Client: The target is a phosphoenolpyruvate hydrolase family protein from Rhodospirillales: MLDINGALRAALKARRPFRGSPPVAGVFACDPFLRMTDMVASLRQAGITAVVNYPTVQILEGETAAALAAVGYRAEAELRFLQRLAEQGFTPIACATSRRAVDAALGLGLRRILLNPGLLPGCEAAAWWADLAGHVAIKGGEALVWAAPCTAQVSRPKRRIRL

The starting design is a 72-residue minibinder: MEELEEIAEKIKKVMEELKEEYPEYYENGNPILGVIYDPKRKDVIILGGPFSKEYQKKFYEELRKRALEVLR

This is the structural model for those sequences.
């Protein structure tokens, strides 16, 4: 099983701290083994100043999503973890895939909302972007644009998180 | 102004170009997890990963530069 946050912390420890324009770090918020103090220390040591809830449980479907939700791992808990990082001085970027997730983020005071269309085909993505960006704007948030990296040349399905 | 989907597609094309020009940065998988664009601030933000690759600074700088150019 991939330890996403352990790999992040190891990678940050193994390099020189970022100077100047650091990247945003993605933190997997629904990790039962993650300790806030350990993550904060790793991020600060590396010079990271901004964080996003990535990967996100919001892209999971079916039985896996139901199992995680049954133990409290859903969008709301993910975003509350991000809020706690914000209280530690990090700039939060809240990844959201639905109106419900947008509302949850805004309700927690997370105003910068990264809109991730997931697997939507391009013809549906434009309407989805317009709808959610409009919703964010009406509610006083700031919509940010997600651009996924180039896919590998292999037609594998997007990796779902296995717990 | 510009539709957000169109912005995302322009940035994806920049990443495709960089992959063709710098294939060595992709030998061990993608050098980043994605790109975030903030239309209000006109700012390109790298979602980093894997962080352990020392060559990422050069790649991040070039990606940010080209993304800003196509969006201006």
């Amino acid at each position: 099983m991939l330890d996403i946050n352990g790999a992040l912390r190891a990678a940050l420890k193994a390099r020189r701290p970022f100077r100047g324009s650091p990247p945003v770090a993605g933190v997997f918020a629904c990790d039962p083994f993650l300790r806030m103090t350990d993550m904060v220390a790793s991020l600060r040591q590396a010079g990271i100043t901004a964080v996003v809830n990535y990967p996100t449980v919001q892209i999971l479907e079916g039985e896996t999503a139901a199992a995680l939700a049954a133990v409290g791992y859903r969008a709301e808990a993910e975003l509350r973890f991000l809020q706690r990082l914000a209280e530690q001085g990090f700039t939060p970027i809240a990844c959201a895939t639905s109106r419900r997730a947008v509302d949850a983020a805004l309700g927690l005071g997370l105003r910068r909302i990264l809109l991730n269309p997931g697997l939507l085909p391009g013809c549906e993505a434009a309407a989805w972007w317009a709808d959610l960006a409009g919703h964010v704007a009406i509610k006083g948030g700031e919509a940010l644009v997600w651009a996924a990296p180039c896919t590998a040349q292999v037609s594998r399905p997007k990796r779902r998180i296995r717990l | 102004m510009e539709e957000l989907e169109e912005i995302a597609e322009k940035i994806k094309k920049v990443m495709e170009e960089l992959k063709e020009e710098y294939p060595e940065y992709y030998e061990n998988g993608n050098p980043i997890l994605g790109v975030i664009y903030d239309p209000k601030r006109k700012d390109v933000i790298i979602l980093g990963g894997p962080f352990s690759k020392e060559y990422q600074k050069k790649f991040y700088e070039e990606l940010r530069k080209r993304a800003l150019e196509v969006l201006r």

Consultant: All structures and binding effects here are computed, not measured, and may be mistaken.

Client: What does I36M do, in the binder's first strand?

Consultant: Computed binding goes down. I36 rests against target L114, L144 and W146. Methionine keeps those partners and also reaches target V24 and I93, so extra reach is not enough. The branched isoleucine may suit a strand better than a flexible methionine does. The starting sequence remains the working design.

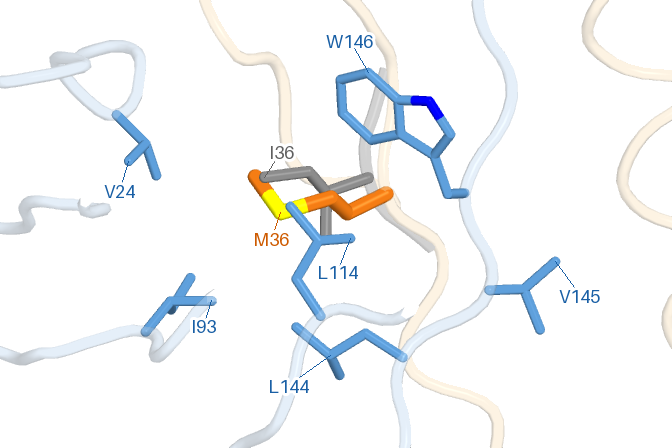
I36M beside target V24, I93, L114, L144 and W146, with the old side chain gray, the new one orange and target residues blue. Only one of the repeated predictions is pictured each time, with dashes for its possible hydrogen bonds; a bond that most other predictions lack is treated as absent in the text.

Client: And E5V, in the first helix?

Consultant: This variant is far less likely to bind, by the model. E5 lies against target A126 and W129, while valine meets G122 instead. The binder repositions, and its I11 and M15 leave target A147. Valine is short and a weak helix former, which may unsettle this end of the helix.

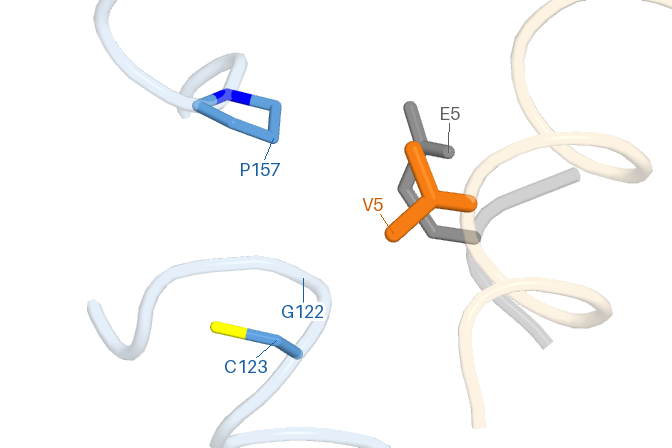
E5V near target G122 and C123, with the old binder laid onto the new pose.

Client: What about N30Q, in the loop before the first strand?

Consultant: Computed binding falls sharply. N30 touches target P149 and hydrogen-bonds to the backbone of C150. Glutamine holds neither, the binder settles differently, and its M15 and E16 lose their contacts too. The amide is the same but sits one carbon farther out, probably too far for this spot.

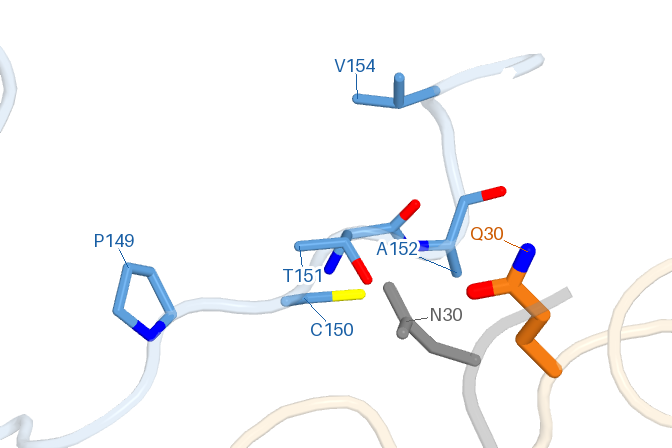
N30Q near target P149, C150 and T151.

Client: How does P39L+S52N fare, with both mutations in loops?

Consultant: Computed binding is essentially unchanged. Leucine trades proline's contact with target L144 for A143 and V145. S52 has no lasting partner, and asparagine only grazes target A11. The pair seems to exchange contacts without adding much, and it is not kept.

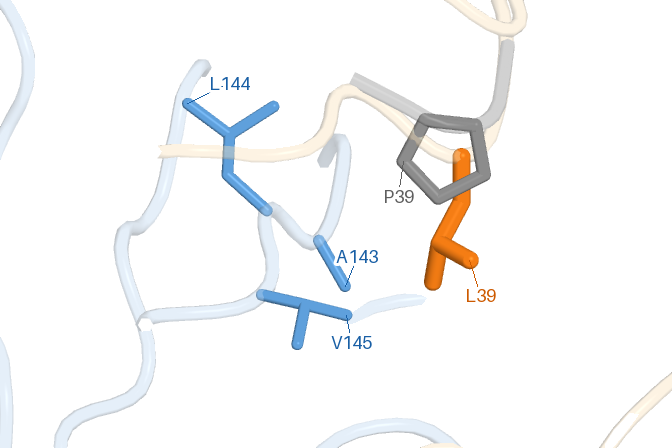
P39L beside target A143, L144 and V145.

Client: What happens with K12E+D38S?

Consultant: There is a large drop in computed binding. In the first helix, K12 leans on target A147, whereas glutamate just brushes A148. In the first strand, D38 forms a salt bridge with target R112 and touches L144. Serine replaces these with a hydrogen bond to target E142, and binder K40 loses its salt bridge to that residue. Disrupting this cluster of charges is a plausible cause, though K12E may share the blame.

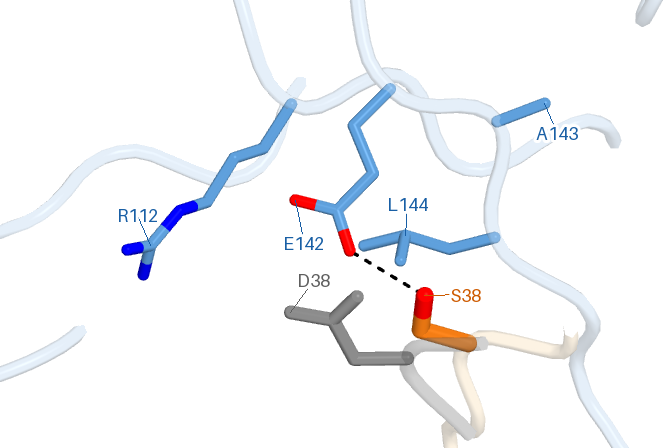
D38S among target R112, E142 and L144.

Client: What does L4P do, near the start of the first helix?

Consultant: Computed binding goes up, and this variant becomes the working design. Proline touches target W129 and V145, just as leucine does. Binder M1 now reaches W129 too, while I36 picks up target I93 and L47 picks up A25, although I46 and F51 each lose a contact. Proline is often comfortable in a helix's first turn, and its rigid ring may help seat the helix against the tryptophan.

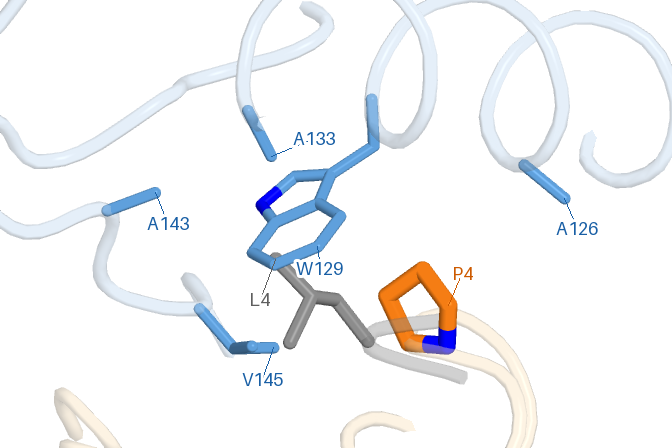
L4P beside target W129 and V145.

Client: And K19R+K57E on top of that?

Consultant: The design is more likely to bind, by the model, so both mutations join L4P in the working design. Binder position 19, in the first helix, has no lasting partner here as lysine or arginine. In the third helix, K57 only skims target R19. Glutamate forms salt bridges with target R15 and R16, lies against F18 and hydrogen-bonds to the backbone of R19. An acid suits this arginine-rich loop, making K57E the likelier contributor, though the two mutations are not separated.

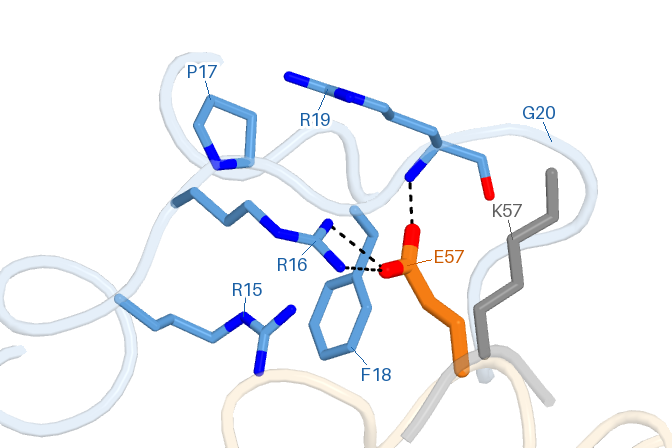
K57E beside target R15, R16, F18 and R19.

Client: How about L47F+G48I, in the second strand?

Consultant: Computed binding goes down. L47 nestles among target V24, A25, V52, Y54 and W146, and phenylalanine keeps all but A25. Isoleucine retains glycine's backbone bond to target V24, adds one to G26, and touches F18, P23 and A25. Yet the binder moves, and its M1, P4 and I36 each lose a contact. The added bulk may gain local contacts at the expense of the overall fit.

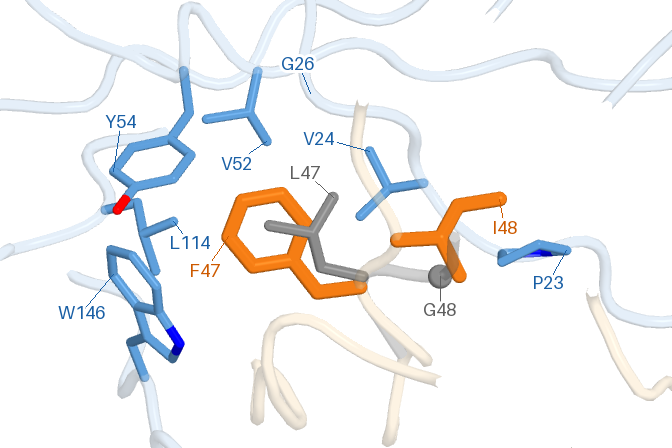
L47F+G48I among target P23, V24, G26, V52, Y54 and W146.

Client: What comes of the loop mutations P39W+K53D?

Consultant: The model rates this variant less likely to bind. P39 lightly touches target A143 and L144, but tryptophan finds no stable partner, and neighboring K40 loses its salt bridge to target E142. K53 makes a backbone hydrogen bond with target R15, which aspartate merely grazes. Either loss could matter, and placing an acid near an arginine does not guarantee a salt bridge.

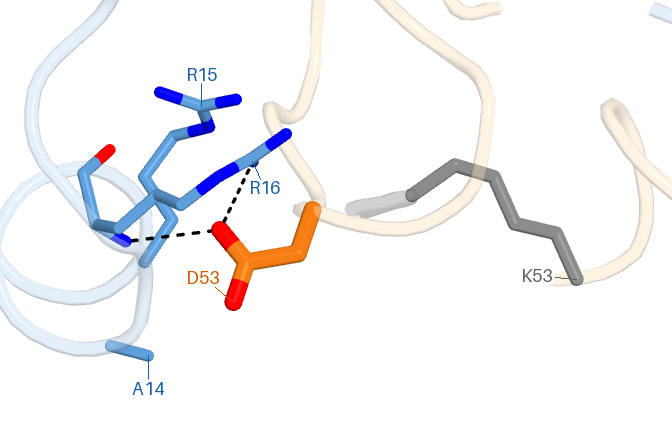
K53D near target A14, R15 and R16.

Client: What does L47Q do?

Consultant: It lowers computed binding. Glutamine still touches target V24 and Y54 and hydrogen-bonds to W146, but gives up A25 and V52. Binder I36 also loses W146. A single hydrogen bond probably cannot repay the cost of putting a polar amide in this hydrophobic patch.

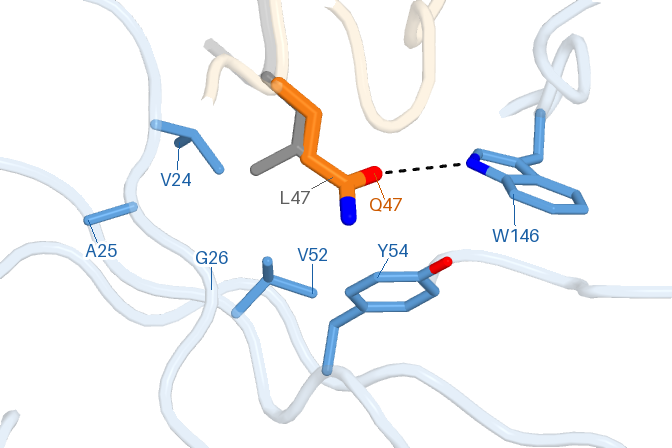
L47Q among target V24, A25, V52, Y54 and W146.

Client: And Y37I, in the first strand?

Consultant: Computed binding declines. Both residues pair backbone to backbone with target V145 and lie against it, so the local contacts do not explain the result. Elsewhere some contacts form, while binder I36 and I45 lose target I93. The tyrosine may help hold the surrounding structure in place.

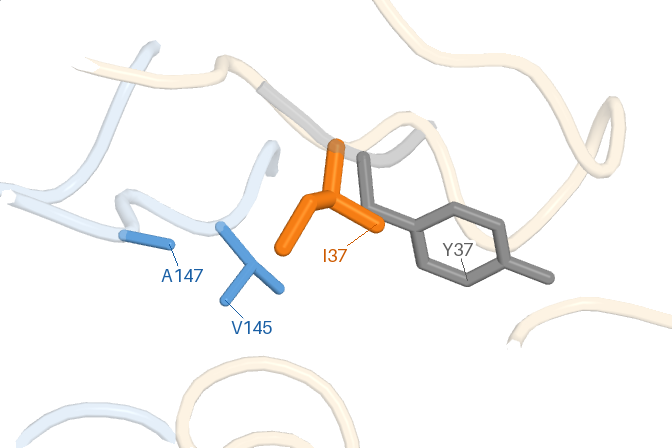
Y37I beside target V145 and A147.

Client: What happens with P4L+E57K?

Consultant: Restoring these two starting residues makes the design less likely to bind, by the model. Leucine still touches target W129 and V145, but binder M1 leaves W129. Lysine loses everything E57 holds on the target's arginine-rich loop, where its positive charge is probably unwelcome. This supports P4 and E57 as a pair without dividing the credit.

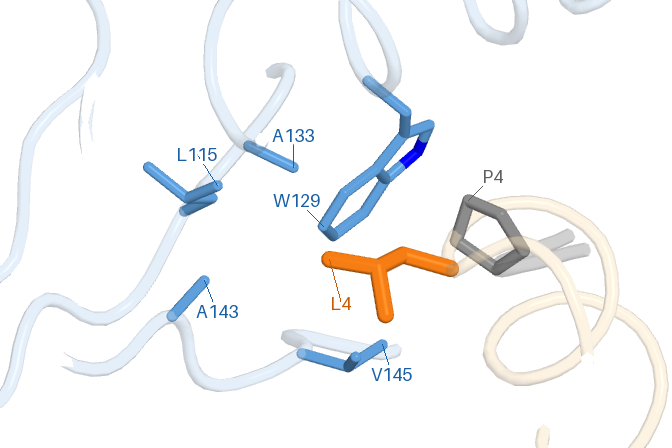
P4L beside target W129 and V145.

Client: How does V35F+E57L fare?

Consultant: Computed binding drops steeply. In the first strand, phenylalanine preserves valine's backbone bond with target A147. Leucine keeps the contact with target F18 but cannot make the salt bridges to R15 and R16, and the bond to R19 goes too. That loss probably hurts, and the bulky F35 may add to it, since binder P4 and I11 also lose contacts.

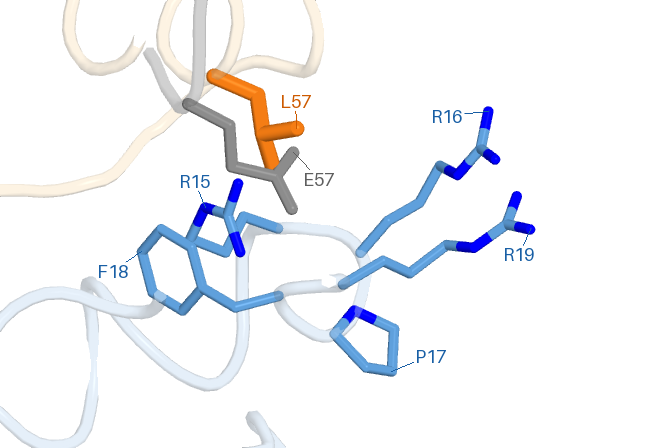
E57L beside target R15, R16, F18 and R19.

Client: What about P39M alone?

Consultant: Computed binding goes down. Methionine swaps proline's light touch on target A143 and L144 for contact with V145, while binder Y37 loses its side-chain contact there and M1 leaves target W129. Leucine also reaches V145 and is tolerated alongside S52N in the starting design, so proline does not look indispensable. The contacts give no clear reason for the difference.

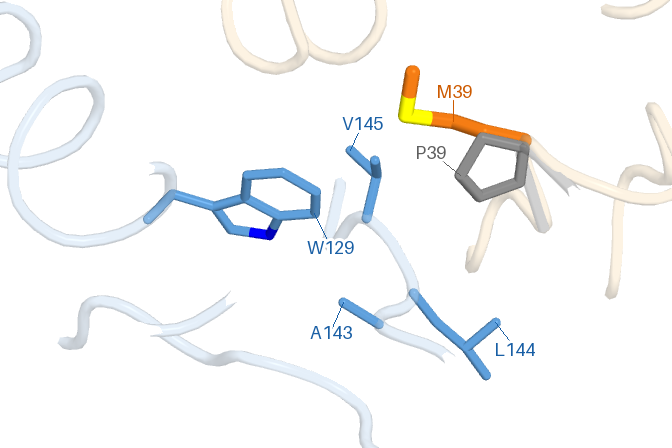
P39M near target A143, L144 and V145.

Client: And F51M, in the loop after the second strand?

Consultant: Computed binding holds about level. F51 sits among target L8, L12, F18 and P23. Methionine keeps all but L8 and gains a backbone hydrogen bond with target R15. This site seems to accept a large hydrophobic side chain without requiring a ring. The working design keeps F51.

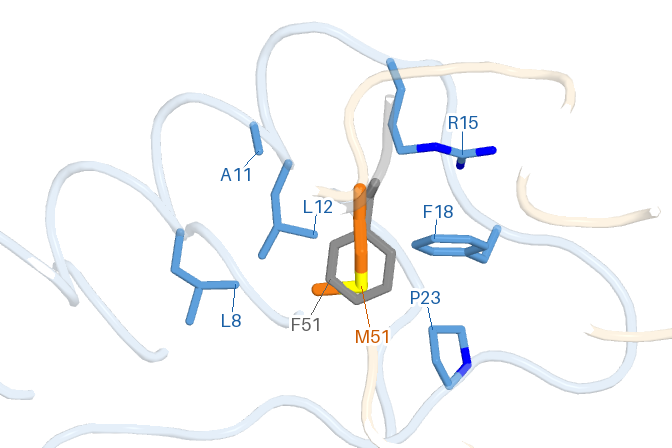
F51M among target L8, L12, R15, F18 and P23.

Client: What does Y37D+L47Y do?

Consultant: The variant is far less likely to bind, by the model, which cannot place it on the target with any confidence. No new contacts can be trusted. Aspartate puts a charge where Y37 meets target V145, and tyrosine brings bulk and a hydroxyl to the hydrophobic site of L47. Either could disrupt the strand pairing.

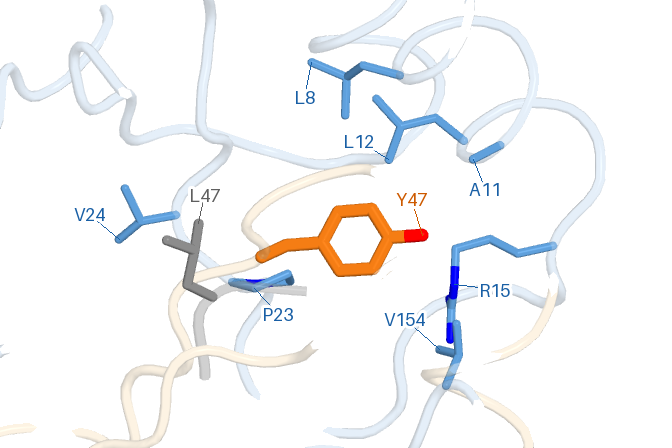
L47Y in an uncertain placement near target L12, R15, P23 and V24.

Client: How about I45L+F51Y?

Consultant: There is no real change in computed binding, and the pair is not adopted. In the second strand, leucine keeps isoleucine's contact with target V24 but loses I93. Tyrosine holds target L12, F18 and P23, exchanging L8 for R15. Both are conservative mutations that seem to preserve enough hydrophobic contact.

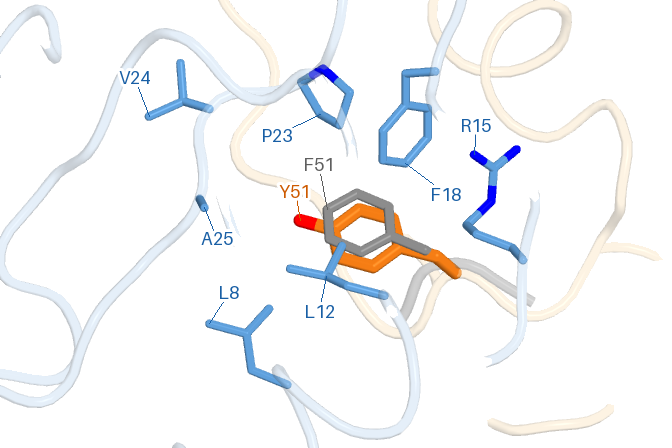
F51Y among target L8, L12, R15, F18 and P23.

Client: What happens with A8M+V35M?

Consultant: Computed binding is lower. In the first helix, A8 sits against target A147. Methionine reaches V145 instead, and binder P4 loses its contact there. M35 keeps the backbone bond with target A147. The larger side chains may crowd the place where helix and strand meet the target, but neither is tested alone.

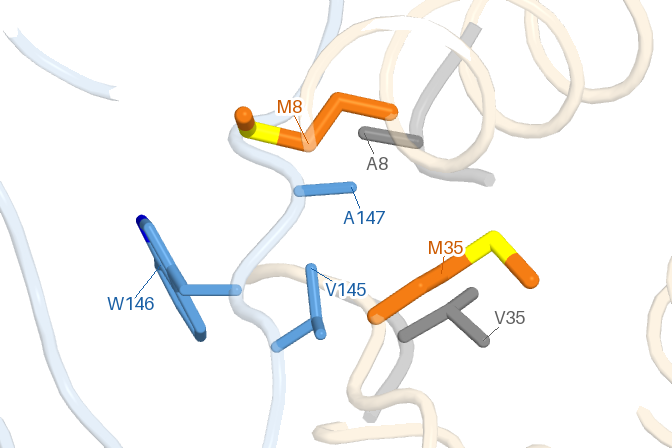
A8M+V35M beside target V145, W146 and A147.

Client: And E5Q?

Consultant: The variant is about as likely to bind, by the model, and E5 stays. In the working design, glutamate only brushes target G122, C123 and A126, and glutamine does the same. The charge therefore seems dispensable, and the earlier result with valine more likely reflects shape or helix preference.

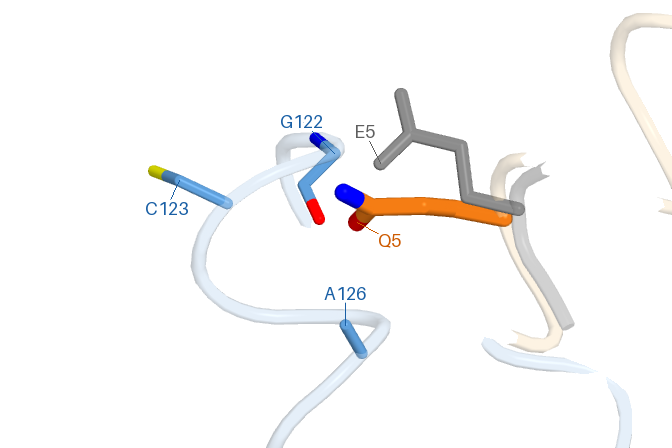
E5Q near target G122, C123 and A126.

Client: Which design comes out best overall?

Consultant: The one carrying L4P+K19R+K57E. It is far more likely to bind than the start, by the model, and its interface is predicted with confidence: MEEPEEIAEKIKKVMEELREEYPEYYENGNPILGVIYDPKRKDVIILGGPFSKEYQEKFYEELRKRALEVLR

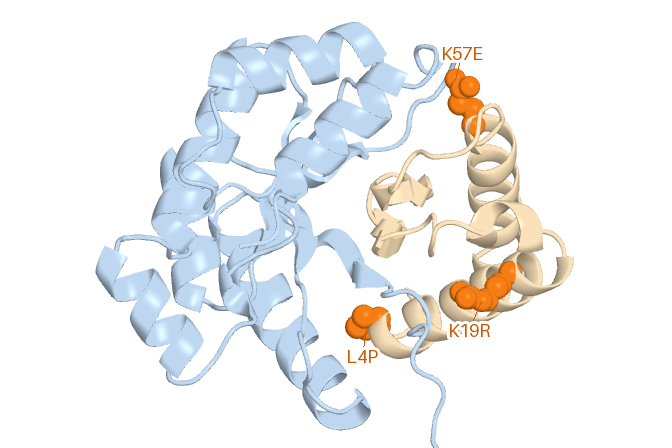
The whole final complex, with the target pale blue, the binder pale orange and the side chains of L4P, K19R and K57E as orange spheres.

Client: So what does this target want from a binder?

Consultant: The predictions favor two binder strands that pair with the target's backbone: V35 and Y37 with target A147 and V145, and I46 and G48 with target V24. These strands present hydrophobic side chains, with isoleucine preferred at 36, tyrosine at 37 and leucine at 47. Binder position 51 is more forgiving, accepting phenylalanine, methionine or tyrosine against target L12, F18 and P23.

Along the first helix, they favor proline at 4 against target W129, glutamate or glutamine at 5, and probably a small residue at 8. Around the edges they favor complementary charges: binder E57 facing target R15 and R16, D38 facing R112, and K40 and R41 facing E142.

They argue against valine at binder position 5, glutamine at 30 or 47, and methionine at 36 or 39. Variants that remove the acid at 38 or 57, or add bulk at 8, 35, 47 or 48, also lose computed binding, though those changes come in pairs. Extra contacts alone are a poor guide, because a side chain that gains them locally can loosen the predicted fit elsewhere.